The target is the Activator of Hsp90 ATPase homologue 1/2-like C-terminal domain-containing protein from Enterococcus.

Target sequence: MKLYHQENKIFFQQELVIHTSVSKVWQLLTTTEGLAKWFPELDAEHLTEKNVLTFKADGFKAEMDVLAYDKPTYFKLMWDSGEISFRLKENIPNETNLDFLEILPDSFPNLYQDIAGWHYELRRLKGAAEGKEVIFTADCIKQKAEEMRRMMEEQRKLDK

Starting nanobody, numbered sequentially along the chain: QVQLVESGGGLVQPGGSLRLSCAASRSISGYNIVGWYRQAPGKERESVASHSSNGEKAYADSVKGRFTISRDNAKNTVYLQMNSLKPEDTAVYYCTTVPLMLREFSWGQGTQVTVSS

Folding the sequences together gives this model.
Amino acid sequence: MKLYHQENKIFFQQELVIHTSVSKVWQLLTTTEGLAKWFPELDAEHLTEKNVLTFKADGFKAEMDVLAYDKPTYFKLMWDSGEISFRLKENIPNETNLDFLEILPDSFPNLYQDIAGWHYELRRLKGAAEGKEVIFTADCIKQKAEEMRRMMEEQRKLDK
Amino acid sequence: QVQLVESGGGLVQPGGSLRLSCAASRSISGYNIVGWYRQAPGKERESVASHSSNGEKAYADSVKGRFTISRDNAKNTVYLQMNSLKPEDTAVYYCTTVPLMLREFSWGQGTQVTVSS
């Protein structure tokens, strides 16, 4: 994983090897049935019609504009005031490399909790694709977020 | 973490207007999603309006065309303009912020809106 700051933005990059086909990973990213297996707050009901993913939680709703859609290898969308992207490559049958990138402005609220959340949600995506359950708690996210915040603070001191 | 304080409620006749305000203790610039919820006596809390930092707005069907959500990042405030008010709009109105990855919402204490003749 890479976590770095550049030009008033924070970059989180995570590579994962997923032991399934690129087609299966693409389905998990781009369909409501697929999303429900690892990120149930997201749905793809309006993905093709309106070019959005919809975030729903506790009666609250927001649309995330899709910025790129190159089936089955590249999917990029707004993540509120930031952005996320998924780049997929099937190196050999049933072995897919995922290169995830999140870019957040410094003003992004709860920035490190969002990044730490993606750390765990990507592992849930891998688990869903491989038929494994991945469980984590809000406390896990908060502890990871604090760890990432301290790593970034230390890195920025070295870059003076 | 953010503290929210709602204001602007009151008693109004049917067809009237109110503007609710929500003051936040921290900057709402770049905030993921801000929203308004309401709860009438004996009813479940329902989402009324939401506003994302990218400018997207959403409304409940029961208020669409009558209510407008907005935010003023310079004043650190979220607004709900309520027009053509009806008795069924009577409720306590709450402002909230919604972090996308952590399902711990911040809530204010609420402001009462009463619509009666």
């Amino acid at each position: 994983m890479k976590l770095y700051h550049q030009e008033n933005k924070i970059f989180f990059q995570q590579e994962l090897v997923i032991h399934t086909s690129v087609s299966k990973v693409w389905q998990l990213l781009t369909t409501t049935e697929g999303l429900a297996k690892w990120f149930p707050e997201l749905d793809a009901e309006h993905l093709t019609e309106k070019n959005v993913l919809t975030f729903k939680a506790d009666g609250f709703k927001a649309e995330m504009d899709v910025l790129a859609y190159d089936k089955p290898t590249y999917f990029k969308l707004m993540w509120d005031s930031g952005e996320i992207s998924f780049r997929l490559k099937e190196n050999i049958p049933n072995e897919t490399n995922l290169d995830f990138l999140e870019i957040l402005p410094d003003s992004f609220p709860n920035l490190y909790q969002d990044i730490a959340g993606w750390h765990y949600e990507l592992r849930r995506l891998k688990g869903a694709a491989e038929g494994k359950e991945v469980i984590f708690t809000a406390d896990c996210i908060k502890q990871k977020a604090e760890e990432m915040r301290r790593m970034m603070e230390e890195q920025r001191k070295l870059d003076k | 973490q953010v503290q929210l304080v709602e204001s602007g409620g009151g008693l109004v006749q049917p067809g009237g207007s109110l503007r609710l305000s929500c003051a936040a203790s921290r900057s709402i610039s770049g905030y993921n999603i801000v929203g308004w919820y309401r709860q009438a006596p004996g009813k479940e809390r329902e989402s009324v309006a939401s506003h994302s930092s990218n400018g997207e707005k959403a409304y409940a069907d029961s208020v669409k065309g009558r209510f407008t959500i907005s935010r003023d990042n310079a004043k650190n405030t979220v607004y709900l303009q309520m027009n053509s008010l009806k008795p069924e709009d009577t409720a306590v109105y709450y402002c909230t912020t919604v972090p996308l990855m952590l399902r711990e919402f911040s809530w204010g204490q609420g402001t009462q809106v009463t619509v009666s003749s």

All structures and binding outcomes here are a model's predictions, not laboratory measurements.

What does phenylalanine in place of the nanobody's Tyr31, in CDR1, do?

Result: The variant is predicted to bind better and becomes the working design. Tyrosine rests against the target's Pro109, while phenylalanine only grazes it. Elsewhere, framework Tyr37 gains a hydrogen bond to the target's Asp58, and binder Asn32 loses some contact with target Asp80. The local contacts don't explain the gain.

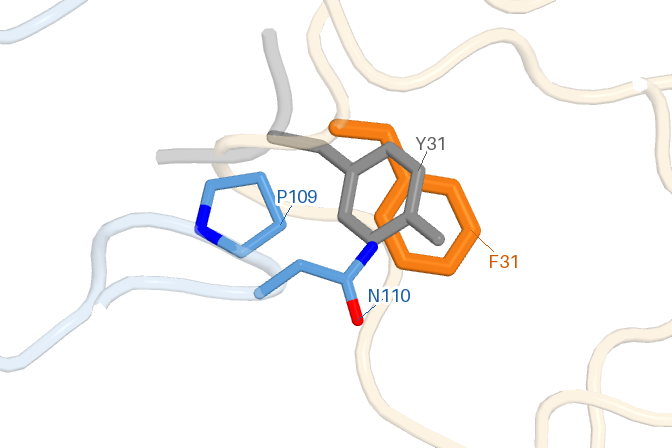
Phenylalanine in place of Tyr31 near Pro109 and Asn110, with the old side chain gray, the new one orange and target residues blue. These views use one predicted model apiece and draw its polar contacts as dashes; the text counts only contacts that most of the models share.

How about serine in place of Asn54 in CDR2, with leucine in place of Met101 in CDR3?

Result: Predicted binding is about the same, so the working design stays. Serine gives up a hydrogen bond to the backbone of target Glu63. Leucine keeps methionine's contacts with the target's Phe39, Trp79, Asp114, Gly117, Trp118 and Glu121, suggesting that this aromatic-rich pocket can accept another greasy side chain.

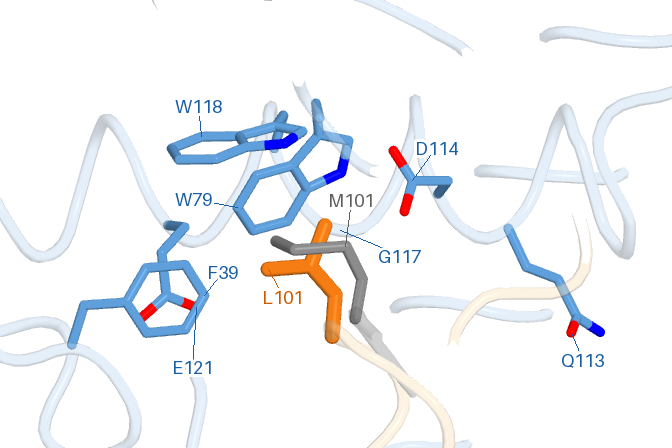
Leucine in place of Met101 among target Phe39, Trp79 and Trp118.

What if CDR3 takes glutamate in place of Leu102 and tyrosine in place of Glu104?

Result: By the model, this pair is far less likely to bind. Leu102 had packed against the target's Ala138, Ile141 and Lys142, and Glu104 had formed a salt bridge with that lysine. The variant cannot be placed reliably, but putting charge on a greasy patch while removing an ion pair is a plausible cause.

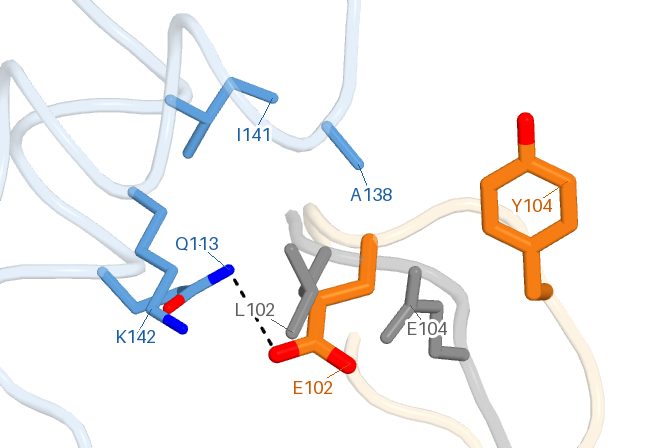
Glutamate in place of Leu102 and tyrosine in place of Glu104, near target Ala138, Ile141 and Lys142.

Where do tyrosine in place of Glu56 in CDR2 and methionine in place of Leu100 in CDR3 lead?

Result: They are predicted to bind better, and both join the working design. Glu56 had hydrogen-bonded to the backbone of target Glu63, but also sat near its negative charge. Tyrosine drops the bond and the likely repulsion, lying along the target's Lys61, Ala62 and Glu63. Methionine keeps leucine's contacts with target Phe55 and Trp79 and trades Met64 for Asp80. Either mutation could be responsible.

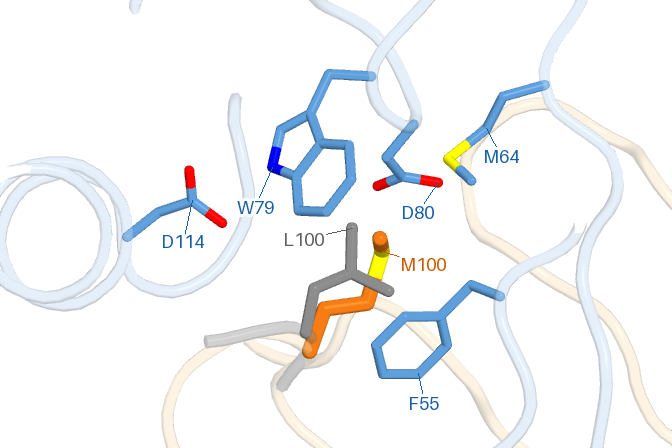
Methionine in place of Leu100 beside target Phe55, Met64, Trp79 and Asp80.

What happens with isoleucine in place of Glu104 alone?

Result: The model expects worse binding. The salt bridge to the target's Lys142 disappears, and isoleucine finds no lasting contact of its own. Although other contacts shift too, this single mutation suggests that the charge pair matters.

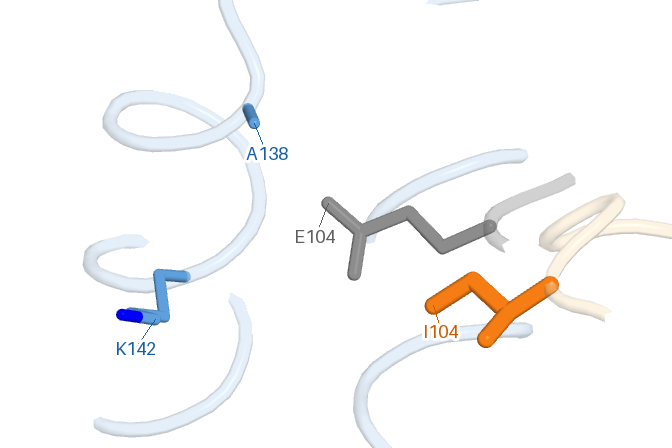
Isoleucine in place of Glu104 near target Ala138 and Lys142.

And lysine in place of Ile33, in CDR1?

Result: This variant is predicted to bind far worse. Isoleucine packs against the target's Phe55 and Phe60, whereas with lysine the model finds no dependable arrangement. Burying a charge against those rings probably costs too much lost contact with water.

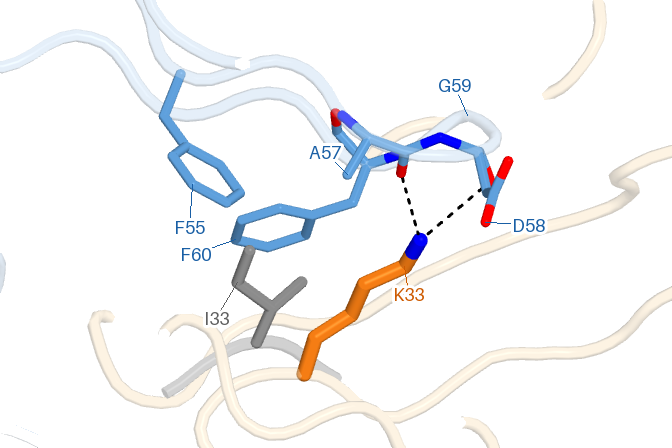
Lysine in place of Ile33 beside target Phe55 and Phe60.

What about lysine in place of Met101?

Result: Binding becomes far less likely, by the model, and no reliable complex emerges. Methionine had filled the target pocket lined by Phe39, Trp79 and Trp118. Despite the acidic Asp114 and Glu121 there, the pocket seems to prefer a nonpolar occupant, which fits its earlier tolerance of leucine.

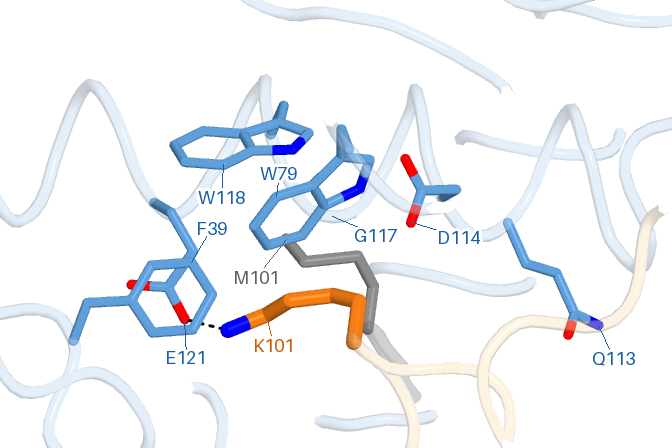
Lysine in place of Met101 among target Phe39, Trp79, Asp114, Trp118 and Glu121.

How does the design respond to glutamine in place of Asn32 in CDR1 and asparagine in place of Ser53 in CDR2?

Result: It is predicted to bind worse. Both original residues hydrogen-bond to the target's Asp80. The new asparagine keeps its bond, but glutamine does not, and binder Asn54 also loses its hold on Asp80. Longer side chains may disturb this compact polar network.

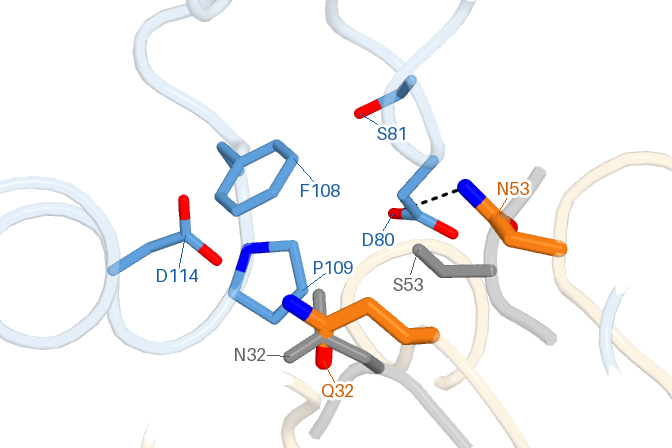
Glutamine in place of Asn32 and asparagine in place of Ser53, near target Asp80 and Pro109.

What comes of methionine in place of Val98 and tryptophan in place of Arg103, both in CDR3?

Result: The model rates this variant less likely to bind. Methionine reaches the target's Ala57 and Phe60, where valine had no steady contact. Tryptophan packs against target Glu41 and Phe55 but forfeits arginine's salt bridges to Glu41 and Glu121. Those losses may outweigh the added packing.

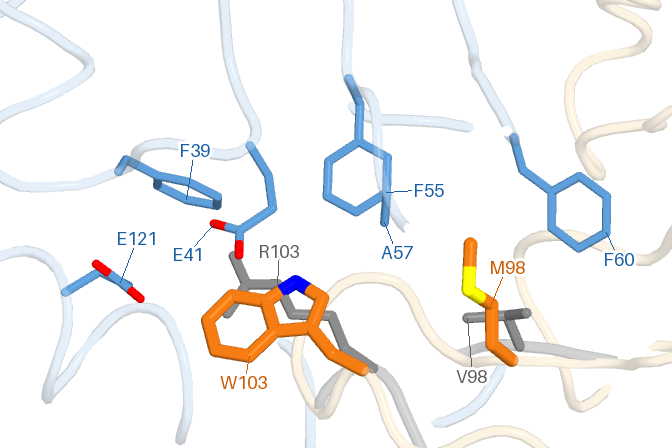
Methionine in place of Val98 and tryptophan in place of Arg103, near target Glu41, Phe55, Phe60 and Glu121.

What about tryptophan in place of Leu102, with arginine in place of Glu104?

Result: Far worse binding is predicted. Leucine touches the target's Gln113, Ala138, Ile141 and Lys142, but bulky tryptophan retains only Ile141. Arginine cannot form glutamate's salt bridge with target Lys142 and merely brushes Ala138. Poorer fit and reversed charge could both contribute.

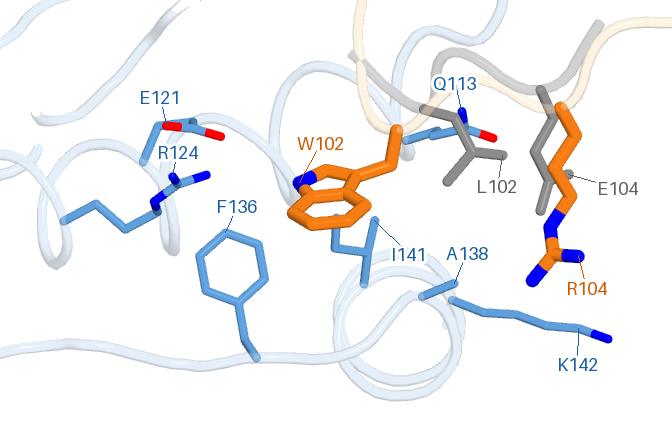
Tryptophan in place of Leu102 and arginine in place of Glu104, near target Ala138, Ile141 and Lys142.

How does CDR2 fare with tyrosine in place of Ser52 and lysine in place of Asn54?

Result: The variant is far less likely to bind, by the model. Tyrosine packs against the target's Ala62 and Asp80, which serine hardly reaches, and hydrogen-bonds to the Asp80 backbone. Lysine touches target Met78 and Asp80 but loses the backbone hydrogen bond that Asn54 made to Asp80. These contacts don't account for so large a drop.

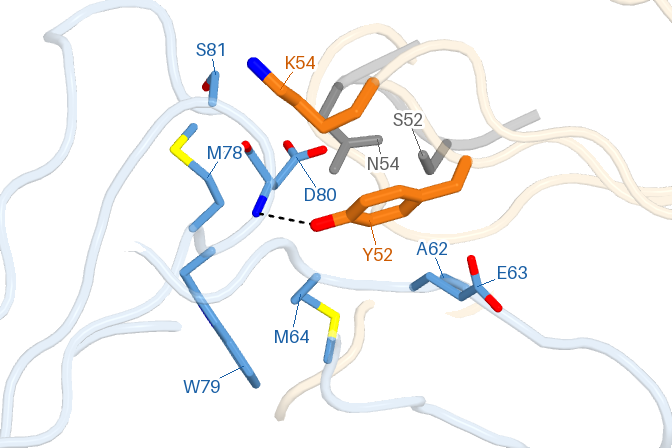
Tyrosine in place of Ser52 and lysine in place of Asn54, near target Ala62, Met78 and Asp80.

What if CDR3 carries tyrosine in place of Leu102 and aspartate in place of Phe105?

Result: It is predicted to bind worse. Tyrosine keeps most of leucine's contacts and hydrogen-bonds to the target's Lys142, but binder Glu104 loses its salt bridge there. Aspartate abandons phenylalanine's packing on target Ala57, Asp58 and Phe60 and sets a negative charge beside Asp58, probably adding repulsion.

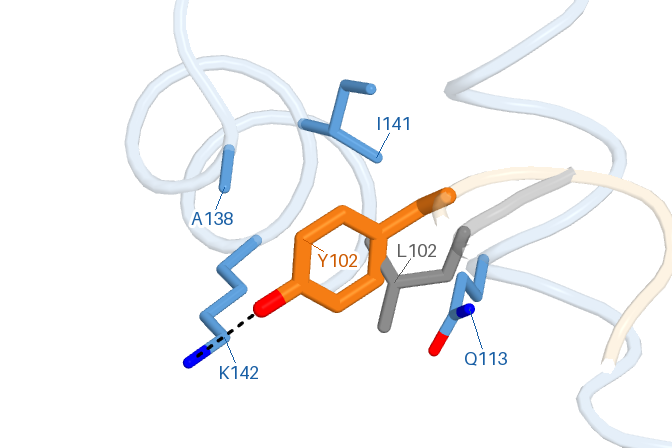
Tyrosine in place of Leu102 near target Gln113, Ile141 and Lys142.

What do tyrosine in place of Val98 and phenylalanine in place of Met100 bring?

Result: Together they are predicted to bind better, and both enter the working design. Tyrosine meets the target's Phe55 and Ala57, which valine did not. Phenylalanine keeps methionine's contacts with target Phe55, Trp79 and Asp80 and adds Ala62 and Met64. The rings appear to cover this hydrophobic surface more fully, though their contributions can't be separated.

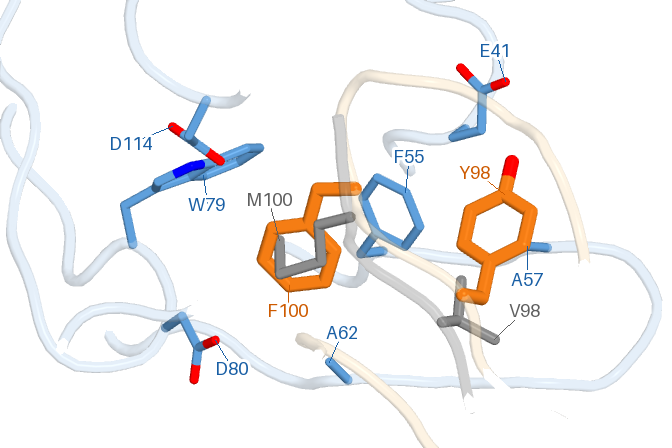
Tyrosine in place of Val98 and phenylalanine in place of Met100, near target Phe55, Ala57, Ala62 and Trp79.

What about leucine in place of both Ser52 and Met101?

Result: The model predicts worse binding. Leu101 keeps methionine's pocket contacts and adds target Trp79. Leu52 extends beyond serine's contact with target Ala62 to Asp80, while binder Phe100 loses Ala62 and binder Tyr56 loses target Lys61. Since Leu101 was tolerated earlier, crowding at position 52 is the likelier cause, though unproven.

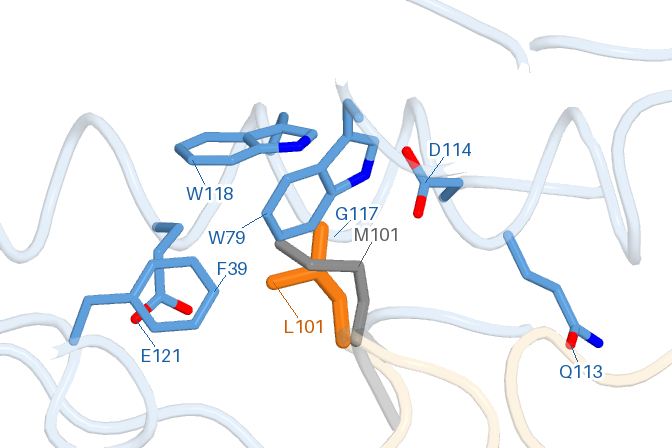
Leucine in place of Met101 among target Phe39, Trp79 and Trp118.

What follows from phenylalanine in place of Ser50 and aspartate in place of Ser52, in CDR2?

Result: This pair is predicted to bind far worse. Phenylalanine touches the target's Gly59 and Phe60 but loses serine's hydrogen bond to the Lys61 backbone, and aspartate scarcely reaches target Ala62. Binder Ile33 and Tyr37 also lose contacts, suggesting that the added bulk unseats this face.

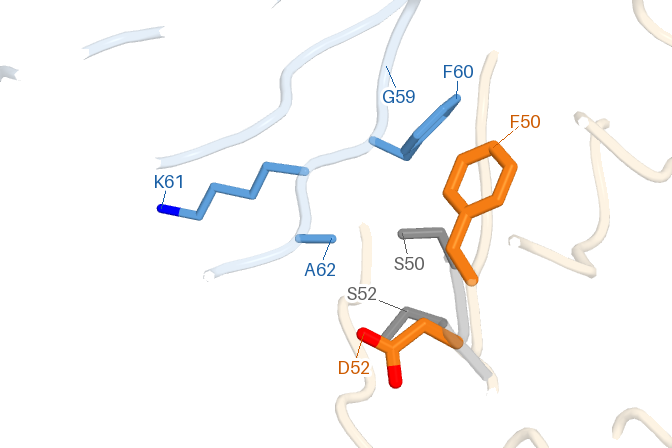
Phenylalanine in place of Ser50 and aspartate in place of Ser52, along target Gly59 to Ala62.

And glutamine in place of Gly35 in CDR1, with tyrosine in place of Ser52?

Result: By the model, binding is far less likely, with no trustworthy placement on the target. Gly35 had just grazed the target's Phe60, and Ser52 had rested on its Ala62. Both sites may lack room for larger side chains.

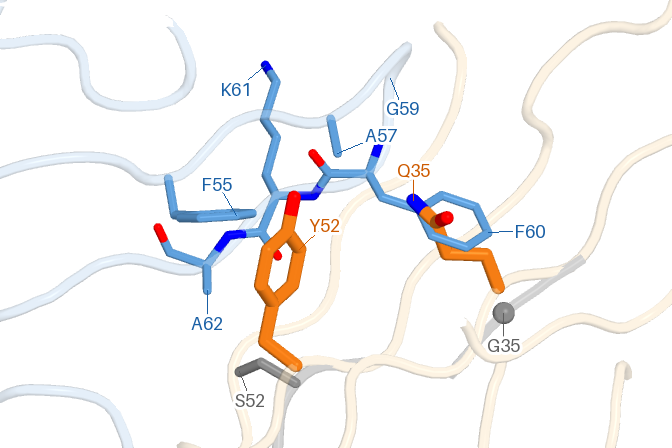
Glutamine in place of Gly35 and tyrosine in place of Ser52, laid onto the earlier design's pose near target Phe60 and Ala62.

The best design overall has phenylalanine in place of Tyr31 and Leu100, and tyrosine in place of Glu56 and Val98. It is predicted to bind far better than the starting nanobody, with moderate confidence in the interface.

Final sequence: QVQLVESGGGLVQPGGSLRLSCAASRSISGFNIVGWYRQAPGKERESVASHSSNGYKAYADSVKGRFTISRDNAKNTVYLQMNSLKPEDTAVYYCTTYPFMLREFSWGQGTQVTVSS

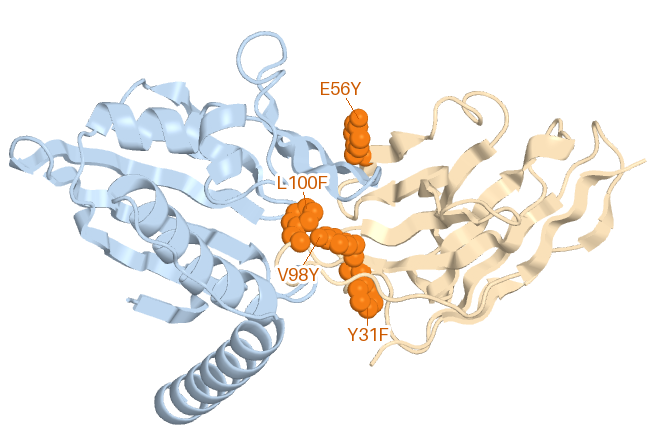
The final complex, with the target pale blue, the binder pale orange and side chains that differ from the start as orange spheres.

The predictions favor a hydrophobic center. Binder Ile33 and aromatic rings at 98 and 100 cover the target surface around Phe55, with Phe105 against target Phe60. Position 101 suits methionine, or possibly leucine, in the pocket by target Phe39 and Trp118, and Leu102 fits against target Ile141.

Around that center, they favor binder Arg103 paired with target Glu41 and Glu121, binder Glu104 with target Lys142, and short hydrogen-bonding side chains at 32 and 53 facing target Asp80. They disfavor lysine at 33 or 101 and losing the acid at 104. Less certainly, since these mutations came in pairs, they argue against acids at 56 or 105, beside the target's own, and against larger side chains at 35, 50 and 52.